The target is the membrane-bound lysozyme inhibitor of C-type lysozyme from Cupriavidus necator.

Target sequence: CAAAHAARAPGIDGVRFPDVRAVRYQCDGGKTLSVRYFNSPDNQAAVFRIDGKPVLAVSTVSASGARYAGGRYEWWTKGEEGTLRDLMQAENAAPALANCQAKP

Starting antibody Fv, with heavy (HC) and light (LC) chains each numbered sequentially: VH: EVQLVQSGAEVKKPGESLKISCKGSGYTFVDYQHGWVRQMPGKGLEWMGYIFAKYSIKRYSEKFKVQVTISADKSISTAYLQWSSLKASDTAMYYCARLVSSGFGEITTAVWGQGTLVTVSS VL: DIVMTQTPLSLSVTPGQPASISCRSSQSLLNYRGNTDLHWYLQKPGQSPQLLIYELSNRASGVPDRFSGSGSGTDFTLKISRVEAEDVGVYYCMQDLRSPLTFGQGTKVEIK

This is the structural model for those sequences.
């Protein structure tokens, strides 16, 4: 396939994502997270696994950085940083994954 | 109206402590990163670090990591930059800034305070 | 740290003429959503910096269309199609892909 795109982009019912990028993050406490970002001009989504279970999070309104929400989770990212929050917890609770940094 | 208002100019002696402030208004303070930028006399802009209260995040440039403390008080929408022991080389203009937003549906802006001049001389 | 290098460091321009400022980063500024984390600021004399261009080529609100940004990879350009008196000041490129955030050295633009 081409470097940035598969021959047929992944999609859901007419929403296509020609740009797919995978990132591994190192977070506090020795924890890690792998995120796949699905991008198009008008739509963005992220897929990651929590306790072995896939979470599909779609881009939504964000004042700063990019916010992806899906199930009980919110993934916030800007540049090479990220933070995972569990939305079932109190708003001031510690993040589920803190201080995540992209690793080469 | 979105504003960042910084505390007034300071004249200090080496060895003294100092805490300067940056109050944000017209927006939900905790939803944004707030950073500090140093500009030495006649020089360019240097990133010092930021705080993002929503996610309890602080980041420092390595150059400044042990020299200053960045903090915030969410109840009064205020960010702080603090020295425990000033040096003459800390003489500079210090800006606070609300960082560039790239969020969905938001017009991307960067909002800067008016600056706080800190003069450290014996 | 990502090093941002601007050229020229000083530029003297006749009013109405174009100006071009280059910025080079020590690594790619492409983020994982397909955008480039490269921004341009202007600091007019005696003022705080103000955002001109964000994410490579997007003009901030209220910025005239004579300002444009472009580039790819590690090479970026800010262009002013016709310099006006109010465009004087120091122009900075800045990256926020990787902490610590870093600025270029600045390019001072003056009217001759």
């Amino acid at each position: 396939c081409a470097a940035a795109h598969a021959a047929r982009a992944p999609g859901i019912d007419g929403v296509r994502f020609p740009d797919v990028r995978a990132v591994r993050y190192q977070c506090d406490g020795g924890k890690t997270l792998s995120v796949r970002y699905f991008n198009s001009p008008d739509n963005q989504a992220a897929v990651f696994r929590i306790d072995g279970k896939p979470v599909l999070a779609v881009s939504t309104v964000s004042a700063s950085g990019a916010r992806y929400a899906g199930g009980r989770y919110e993934w916030w990212t800007k540049g090479e940083e990220g933070t995972l929050r569990d939305l079932m917890q109190a708003e001031n609770a510690a993040p589920a994954l803190a201080n995540c940094q992209a690793k080469p | 109206e979105v504003q960042l208002v910084q505390s007034g100019a300071e004249v200090k002696k080496p060895g003294e402590s100092l805490k300067i402030s940056c109050k944000g208004s017209g927006y939900t303070f905790v939803d944004y990163q707030h950073g500090w930028v140093r500009q030495m006399p006649g020089k360019g802009l240097e990133w010092m670090g930021y705080i993002f209260a929503k996610y309890s995040i602080k980041r420092y440039s390595e150059k400044f990591k042990v020299q200053v403390t960045i903090s915030a008080d969410k109840s009064i929408s205020t960010a702080y930059l603090q020295w425990s022991s000033l040096k003459a080389s800390d003489t500079a203009m210090y800006y606070c800034a609300r960082l560039v937003s790239s969020g969905f549906g938001e017009i991307t802006t960067a909002v800067w305070g008016q600056g706080t001049l800190v003069t450290v001389s014996s | 740290d990502i090093v941002m290098t601007q050229t020229p460091l000083s530029l003297s321009v006749t009013p109405g003429q174009p100006a071009s400022i280059s910025c080079r980063s020590s690594q790619s500024l492409l983020n994982y959503r397909g955008n480039t984390d490269l921004h341009w600021y202007l600091q007019k004399p005696g003022q705080s910096p103000q955002l001109l261009i964000y994410e490579l080529s997007n003009r901030a609100s209220g910025v005239p269309d004579r300002f444009s940004g472009s580039g790819s990879g590690t090479d970026f350009t800010l262009k002013i199609s016709r310099v006006e008196a109010e465009d004087v000041g120091v122009y900075y490129c800045m990256q926020d892909l990787r902490s610590p955030l870093t600025f270029g050295q600045g390019t001072k633009v003056e009217i001759k």

The structures and binding effects described here, however plausible, were computed rather than measured.

The first mutant paired HC F104K with LC L30V, and predicted binding was slightly improved. HC Phe104, in CDR-H3, had rested against target Thr60. The flexible lysine kept that contact, reached Ser59 and formed backbone hydrogen bonds with Ser62. In CDR-L1, the shorter valine only grazed target Arg21, where leucine had packed. Neither mutation could be credited alone, and both entered the working design.

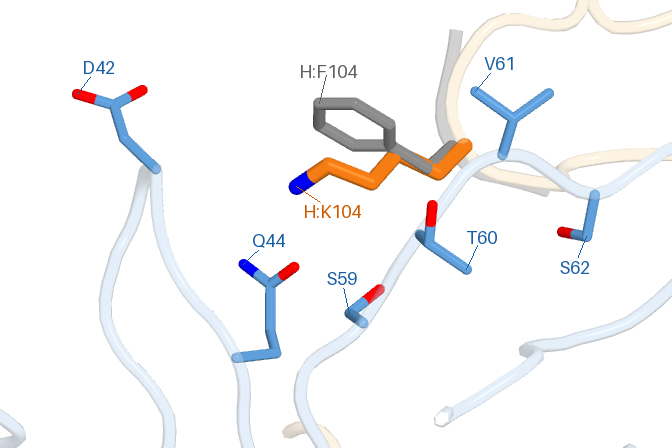
HC F104K near target Ser59, Thr60 and Ser62, with the old side chain in gray, the new one in orange and target residues in blue. Throughout, dashed lines are the polar contacts of just the one model drawn; the text counts only contacts that most of the models share.

Adding HC Q33L, L99D and G105Y with LC R98K was expected to enhance affinity. HC Leu99 had hardly reached target Lys78, whereas aspartate formed a salt bridge with it. HC Leu33, in CDR-H1, gave up glutamine's hydrogen bond to that lysine but packed against target Ser64, Trp76 and Lys78. This plausibly suited both parts of a lysine, its charged tip and its hydrocarbon stem, though neither mutation was isolated. HC Tyr105 only brushed target Ser62, and LC Lys98 preserved a salt bridge to target Glu80. All four were kept.

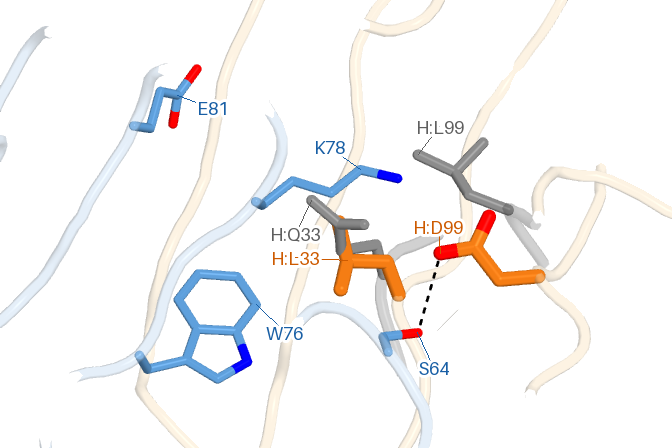
HC Q33L and L99D with target Ser64, Trp76, Lys78 and Glu81.

With HC L33Q and E106Y plus LC Y32H and L97F, predicted binding was greatly reduced. Restoring HC Gln33 removed the leucine's packing, although HC Tyr106 found target Val61 and Ser62. LC His32 hydrogen-bonded to target Tyr68 instead of Thr77, LC Phe97 kept leucine's contacts with target Glu80, and LC Lys98 lost its salt bridge. The lost packing may have mattered, but the blame could not be assigned, and the set was discarded.

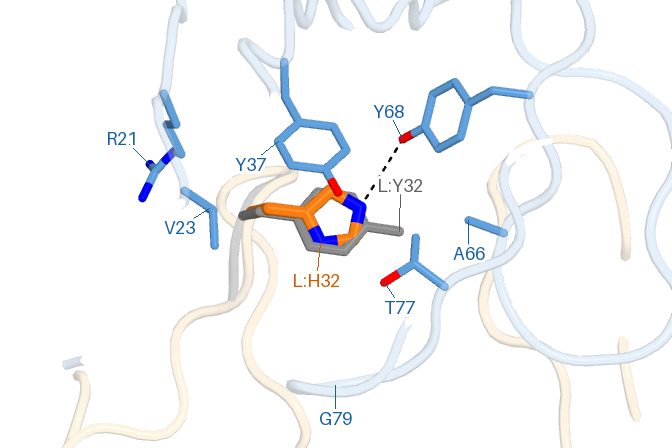
LC Y32H among target Tyr37, Tyr68 and Thr77.

The combination of HC Y55W and E106Y with LC R33H and L97H left predicted binding essentially unchanged. In CDR-H2, tryptophan still lay against target Trp76 and Arg85 but lacked tyrosine's hydrogen bond to Glu74. Meanwhile, LC His33 moved its packing from target Asn39 and Gln44 to Tyr37, Ala66 and Tyr68. LC His97 retained only its backbone bond to target Glu80, and HC Tyr106 made no lasting contact. Gains and losses may have cancelled, and the working design stood.

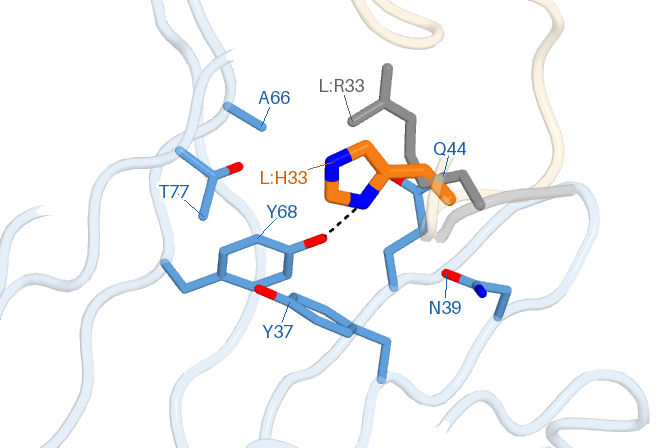
LC R33H beside target Tyr37, Gln44, Ala66 and Tyr68.

A mutant carrying LC V30L and Y32H was expected to be a stronger binder. Like valine, the restored leucine only skimmed target Arg21. Histidine kept tyrosine's packing against target Tyr37 and Thr77 and its backbone bond to Asn39, while switching a hydrogen bond from Thr77 to Tyr68. A smaller polar ring may fit better among these hydroxyl-bearing residues, although the leucine could have contributed. Both mutations were adopted, even though LC Lys98 again lost its salt bridge. The earlier setback involving LC Y32H therefore probably arose from the accompanying mutations.

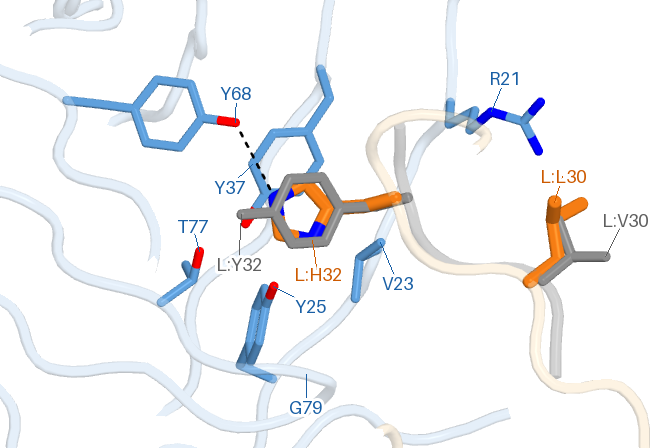
LC Y32H and V30L with target Arg21, Tyr37, Tyr68 and Thr77.

On its own, LC H32L was expected to reduce affinity sharply. Leucine packed against target Val23 and Tyr37 and held the backbone bond to Asn39, but lost the contact with Thr77 and the hydrogen bond to Tyr68. Its hydrophobic bulk was apparently a poor substitute for a ring that can both pack and hydrogen-bond. Histidine stayed.

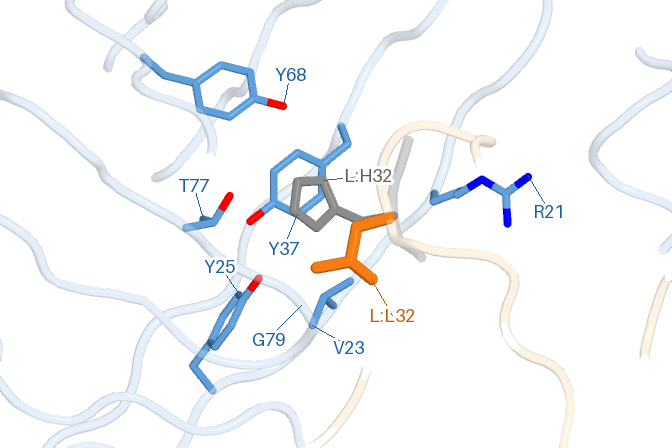
LC H32L among target Val23, Tyr37, Tyr68 and Thr77.

HC D31N and A53T together made little difference to predicted binding. HC residue 31 bonded to target Ser64 backbone to backbone, which asparagine did just as aspartate had. Neither alanine nor threonine at HC position 53 engaged the target consistently. The pair was not retained.

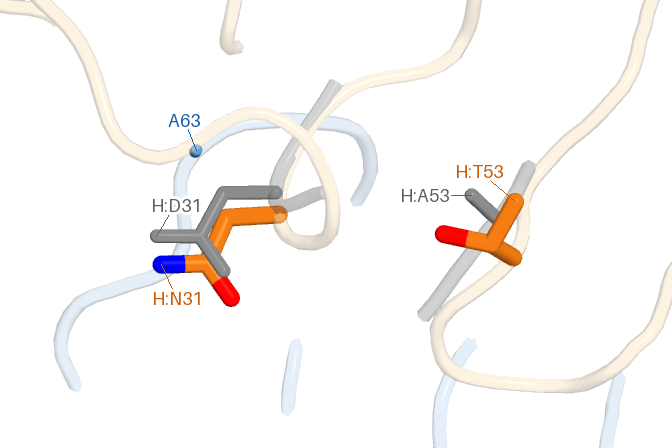
HC D31N and A53T with target Ala63.

When HC D31N was paired with LC N35I instead, predicted binding was reduced. The backbone bond to target Ser64 survived, and LC residue 35 had no stable target contact in either form, so the contacts did not explain the drop. Since HC D31N had seemed tolerated, the isoleucine was the likelier cause, perhaps through the shape of CDR-L1. Both were dropped.

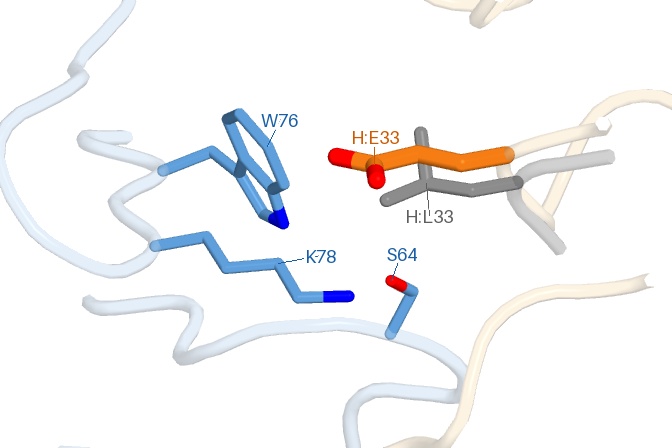
HC L33E with target Ser64, Trp76 and Lys78.



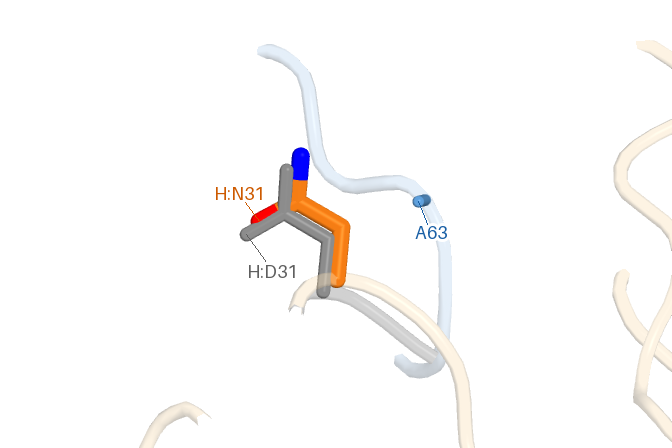
HC D31N beside target Ala63.

LC H32L combined with LC D96Q gave what was expected to be a much weaker binder. Leucine packed against target Tyr37 and Thr77 but made neither of histidine's hydrogen bonds. In CDR-L3, neutral glutamine still touched target Lys78 but could not replace aspartate's salt bridge. Because LC H32L had been so costly alone, the price of losing that charge remained unclear. Neither was kept.

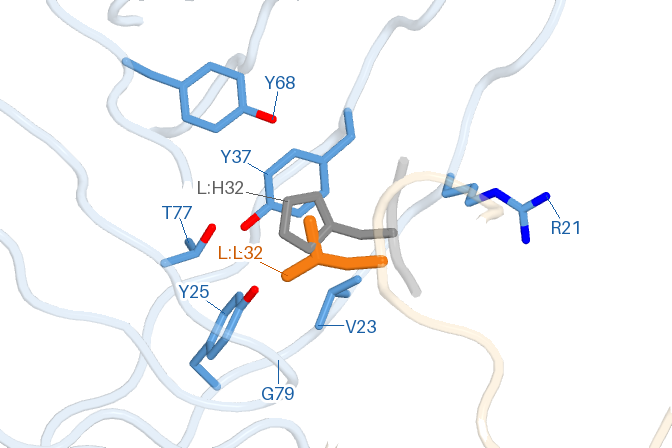
LC H32L near target Tyr37, Tyr68 and Thr77.

HC Y55R and S101I, together with LC H32F and L97N, were expected to reduce affinity substantially. HC Arg55 formed a salt bridge with target Glu74 but also approached target Arg67 and Arg85, where repulsion was likely. HC Ile101 lost serine's hydrogen bond to the backbone of target Ala63. LC Phe32, with no polar ring atoms, lost the bond to target Tyr68, and LC Asn97 gave up packing against target Gly79 and Glu80. Any of these could have contributed, and all were rejected.

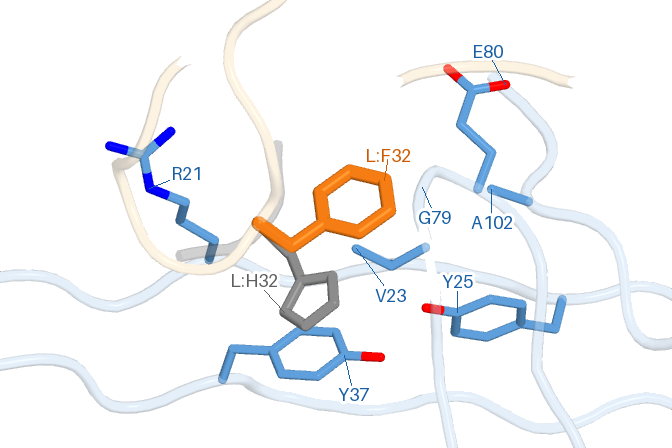
LC H32F among target Val23, Tyr37, Glu80 and Ala102.

The single mutant LC L97F was expected to be a weaker binder. Phenylalanine maintained the backbone bond and packing with target Glu80 but no longer lay against Gly79. Elsewhere, LC His32 lost its bond to target Tyr68, and HC Leu33 and Arg59 each lost some packing. The rigid ring may have seated the antibody less well against this target loop, so leucine remained.

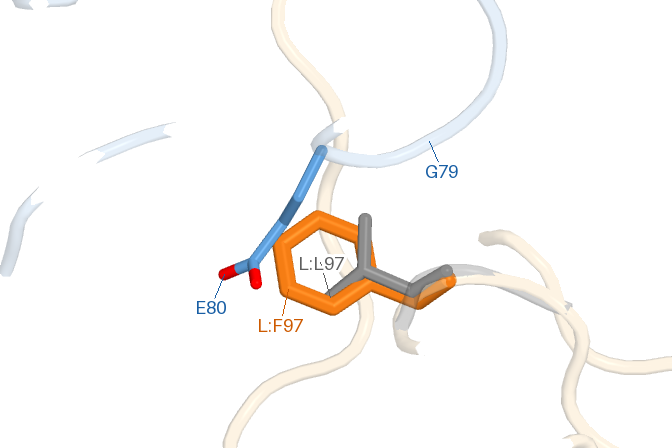
LC L97F beside target Gly79 and Glu80.

With HC G103D, predicted binding was slightly improved. Glycine had made no persistent contact, while aspartate formed a backbone-to-backbone hydrogen bond with target Ser62. Neighboring HC Lys104 bonded to the backbone of target Asp42, and LC His32 now packed against target Tyr68 and hydrogen-bonded to Thr77. Since the new carboxylate had no evident partner, the benefit may have come from restraining CDR-H3. The mutation joined the working design.

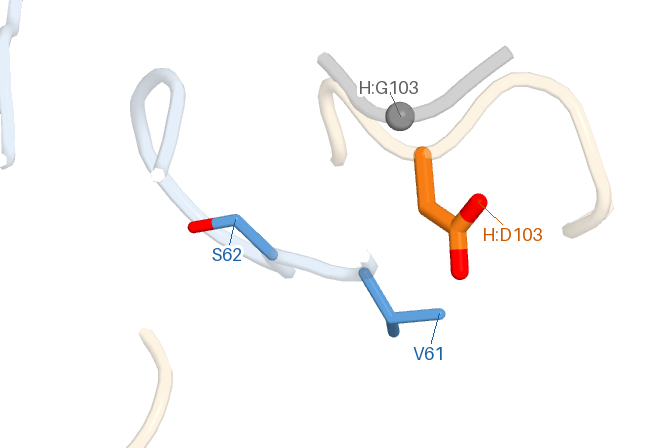
HC G103D with target Val61 and Ser62.

Introducing LC L30D, H32A, R33Q and D96W was expected to reduce affinity only slightly. LC Ala32 retained contact with target Tyr37 and Asn39, LC Gln33 kept just the hydrogen bond to target Tyr68, and LC Asp30 scarcely met target Arg21. LC Trp96 replaced the salt bridge to target Lys78 with packing. The contacts did not explain so mild a penalty, though a small residue at LC position 32 may be easier to accommodate than a bulky nonpolar one. The set was not adopted.

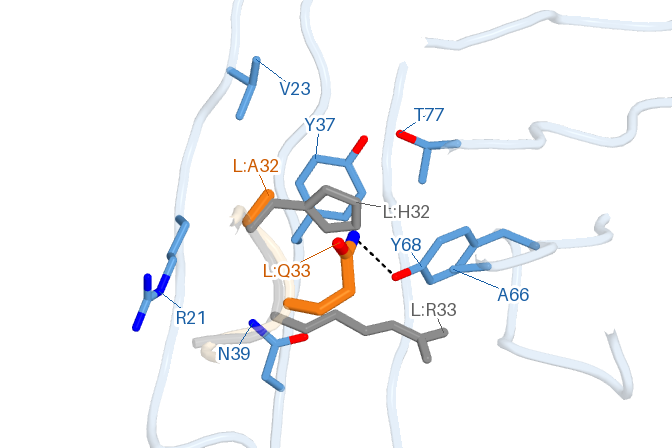
LC H32A and R33Q near target Tyr37, Asn39, Tyr68 and Thr77.

After HC K54E, predicted binding was about the same. Lysine had sat near the like charge of target Arg67, and glutamate instead formed a salt bridge with target Arg85. However, hydrogen bonds were lost elsewhere, including those from HC Tyr50 to target Glu81 and HC Asp103 to target Ser62, possibly offsetting the better charge match. Lysine was retained.

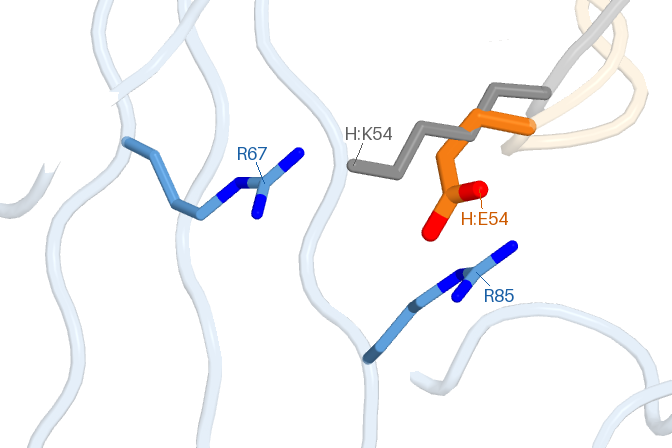
HC K54E with target Arg67 and Arg85.

The best design was thus the one completed by HC G103D, and it was expected to be a far stronger binder than the start. It carried HC Q33L, L99D, G103D, F104K and G105Y, with LC Y32H and R98K.

Final sequence: VH: EVQLVQSGAEVKKPGESLKISCKGSGYTFVDYLHGWVRQMPGKGLEWMGYIFAKYSIKRYSEKFKVQVTISADKSISTAYLQWSSLKASDTAMYYCARDVSSDKYEITTAVWGQGTLVTVSS VL: DIVMTQTPLSLSVTPGQPASISCRSSQSLLNHRGNTDLHWYLQKPGQSPQLLIYELSNRASGVPDRFSGSGSGTDFTLKISRVEAEDVGVYYCMQDLKSPLTFGQGTKVEIK

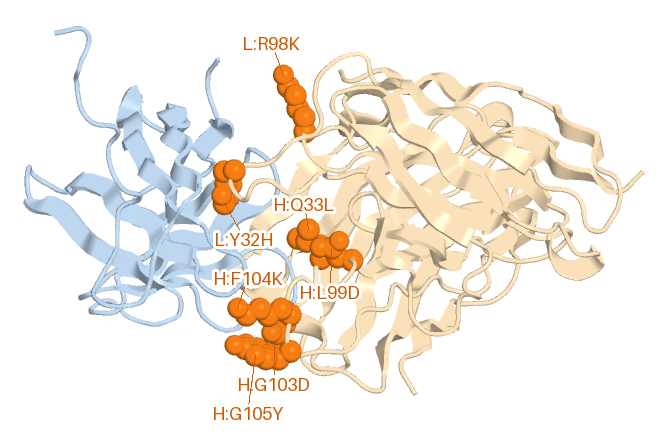
The final complex, with the target in pale blue, the antibody in pale orange and side chains that differ from the start as orange spheres.

For this target, the predictions favor surrounding its Lys78 with acids at HC 99 and LC 96 and a leucine at HC 33, although those positions were only tested in combinations. They favor histidine at LC 32, where it can pack and hydrogen-bond among target Tyr37, Tyr68 and Thr77, and leucine at LC 97 against target Gly79 and Glu80. In the modelled interface, HC Phe52, Tyr55 and Ile57 covered target Trp76, HC Tyr50 and Arg59 supplied polar partners for target Glu81, and CDR-H1 and CDR-H3 hydrogen-bonded along the target backbone from Ser62 to Gly65.

The predictions most directly disfavor leucine at LC 32 and phenylalanine at LC 97. With less certainty, they also argue against phenylalanine at LC 32, isoleucine at LC 35, glutamine or glutamate at HC 33, and a positive charge at HC 55 beside the target's arginines.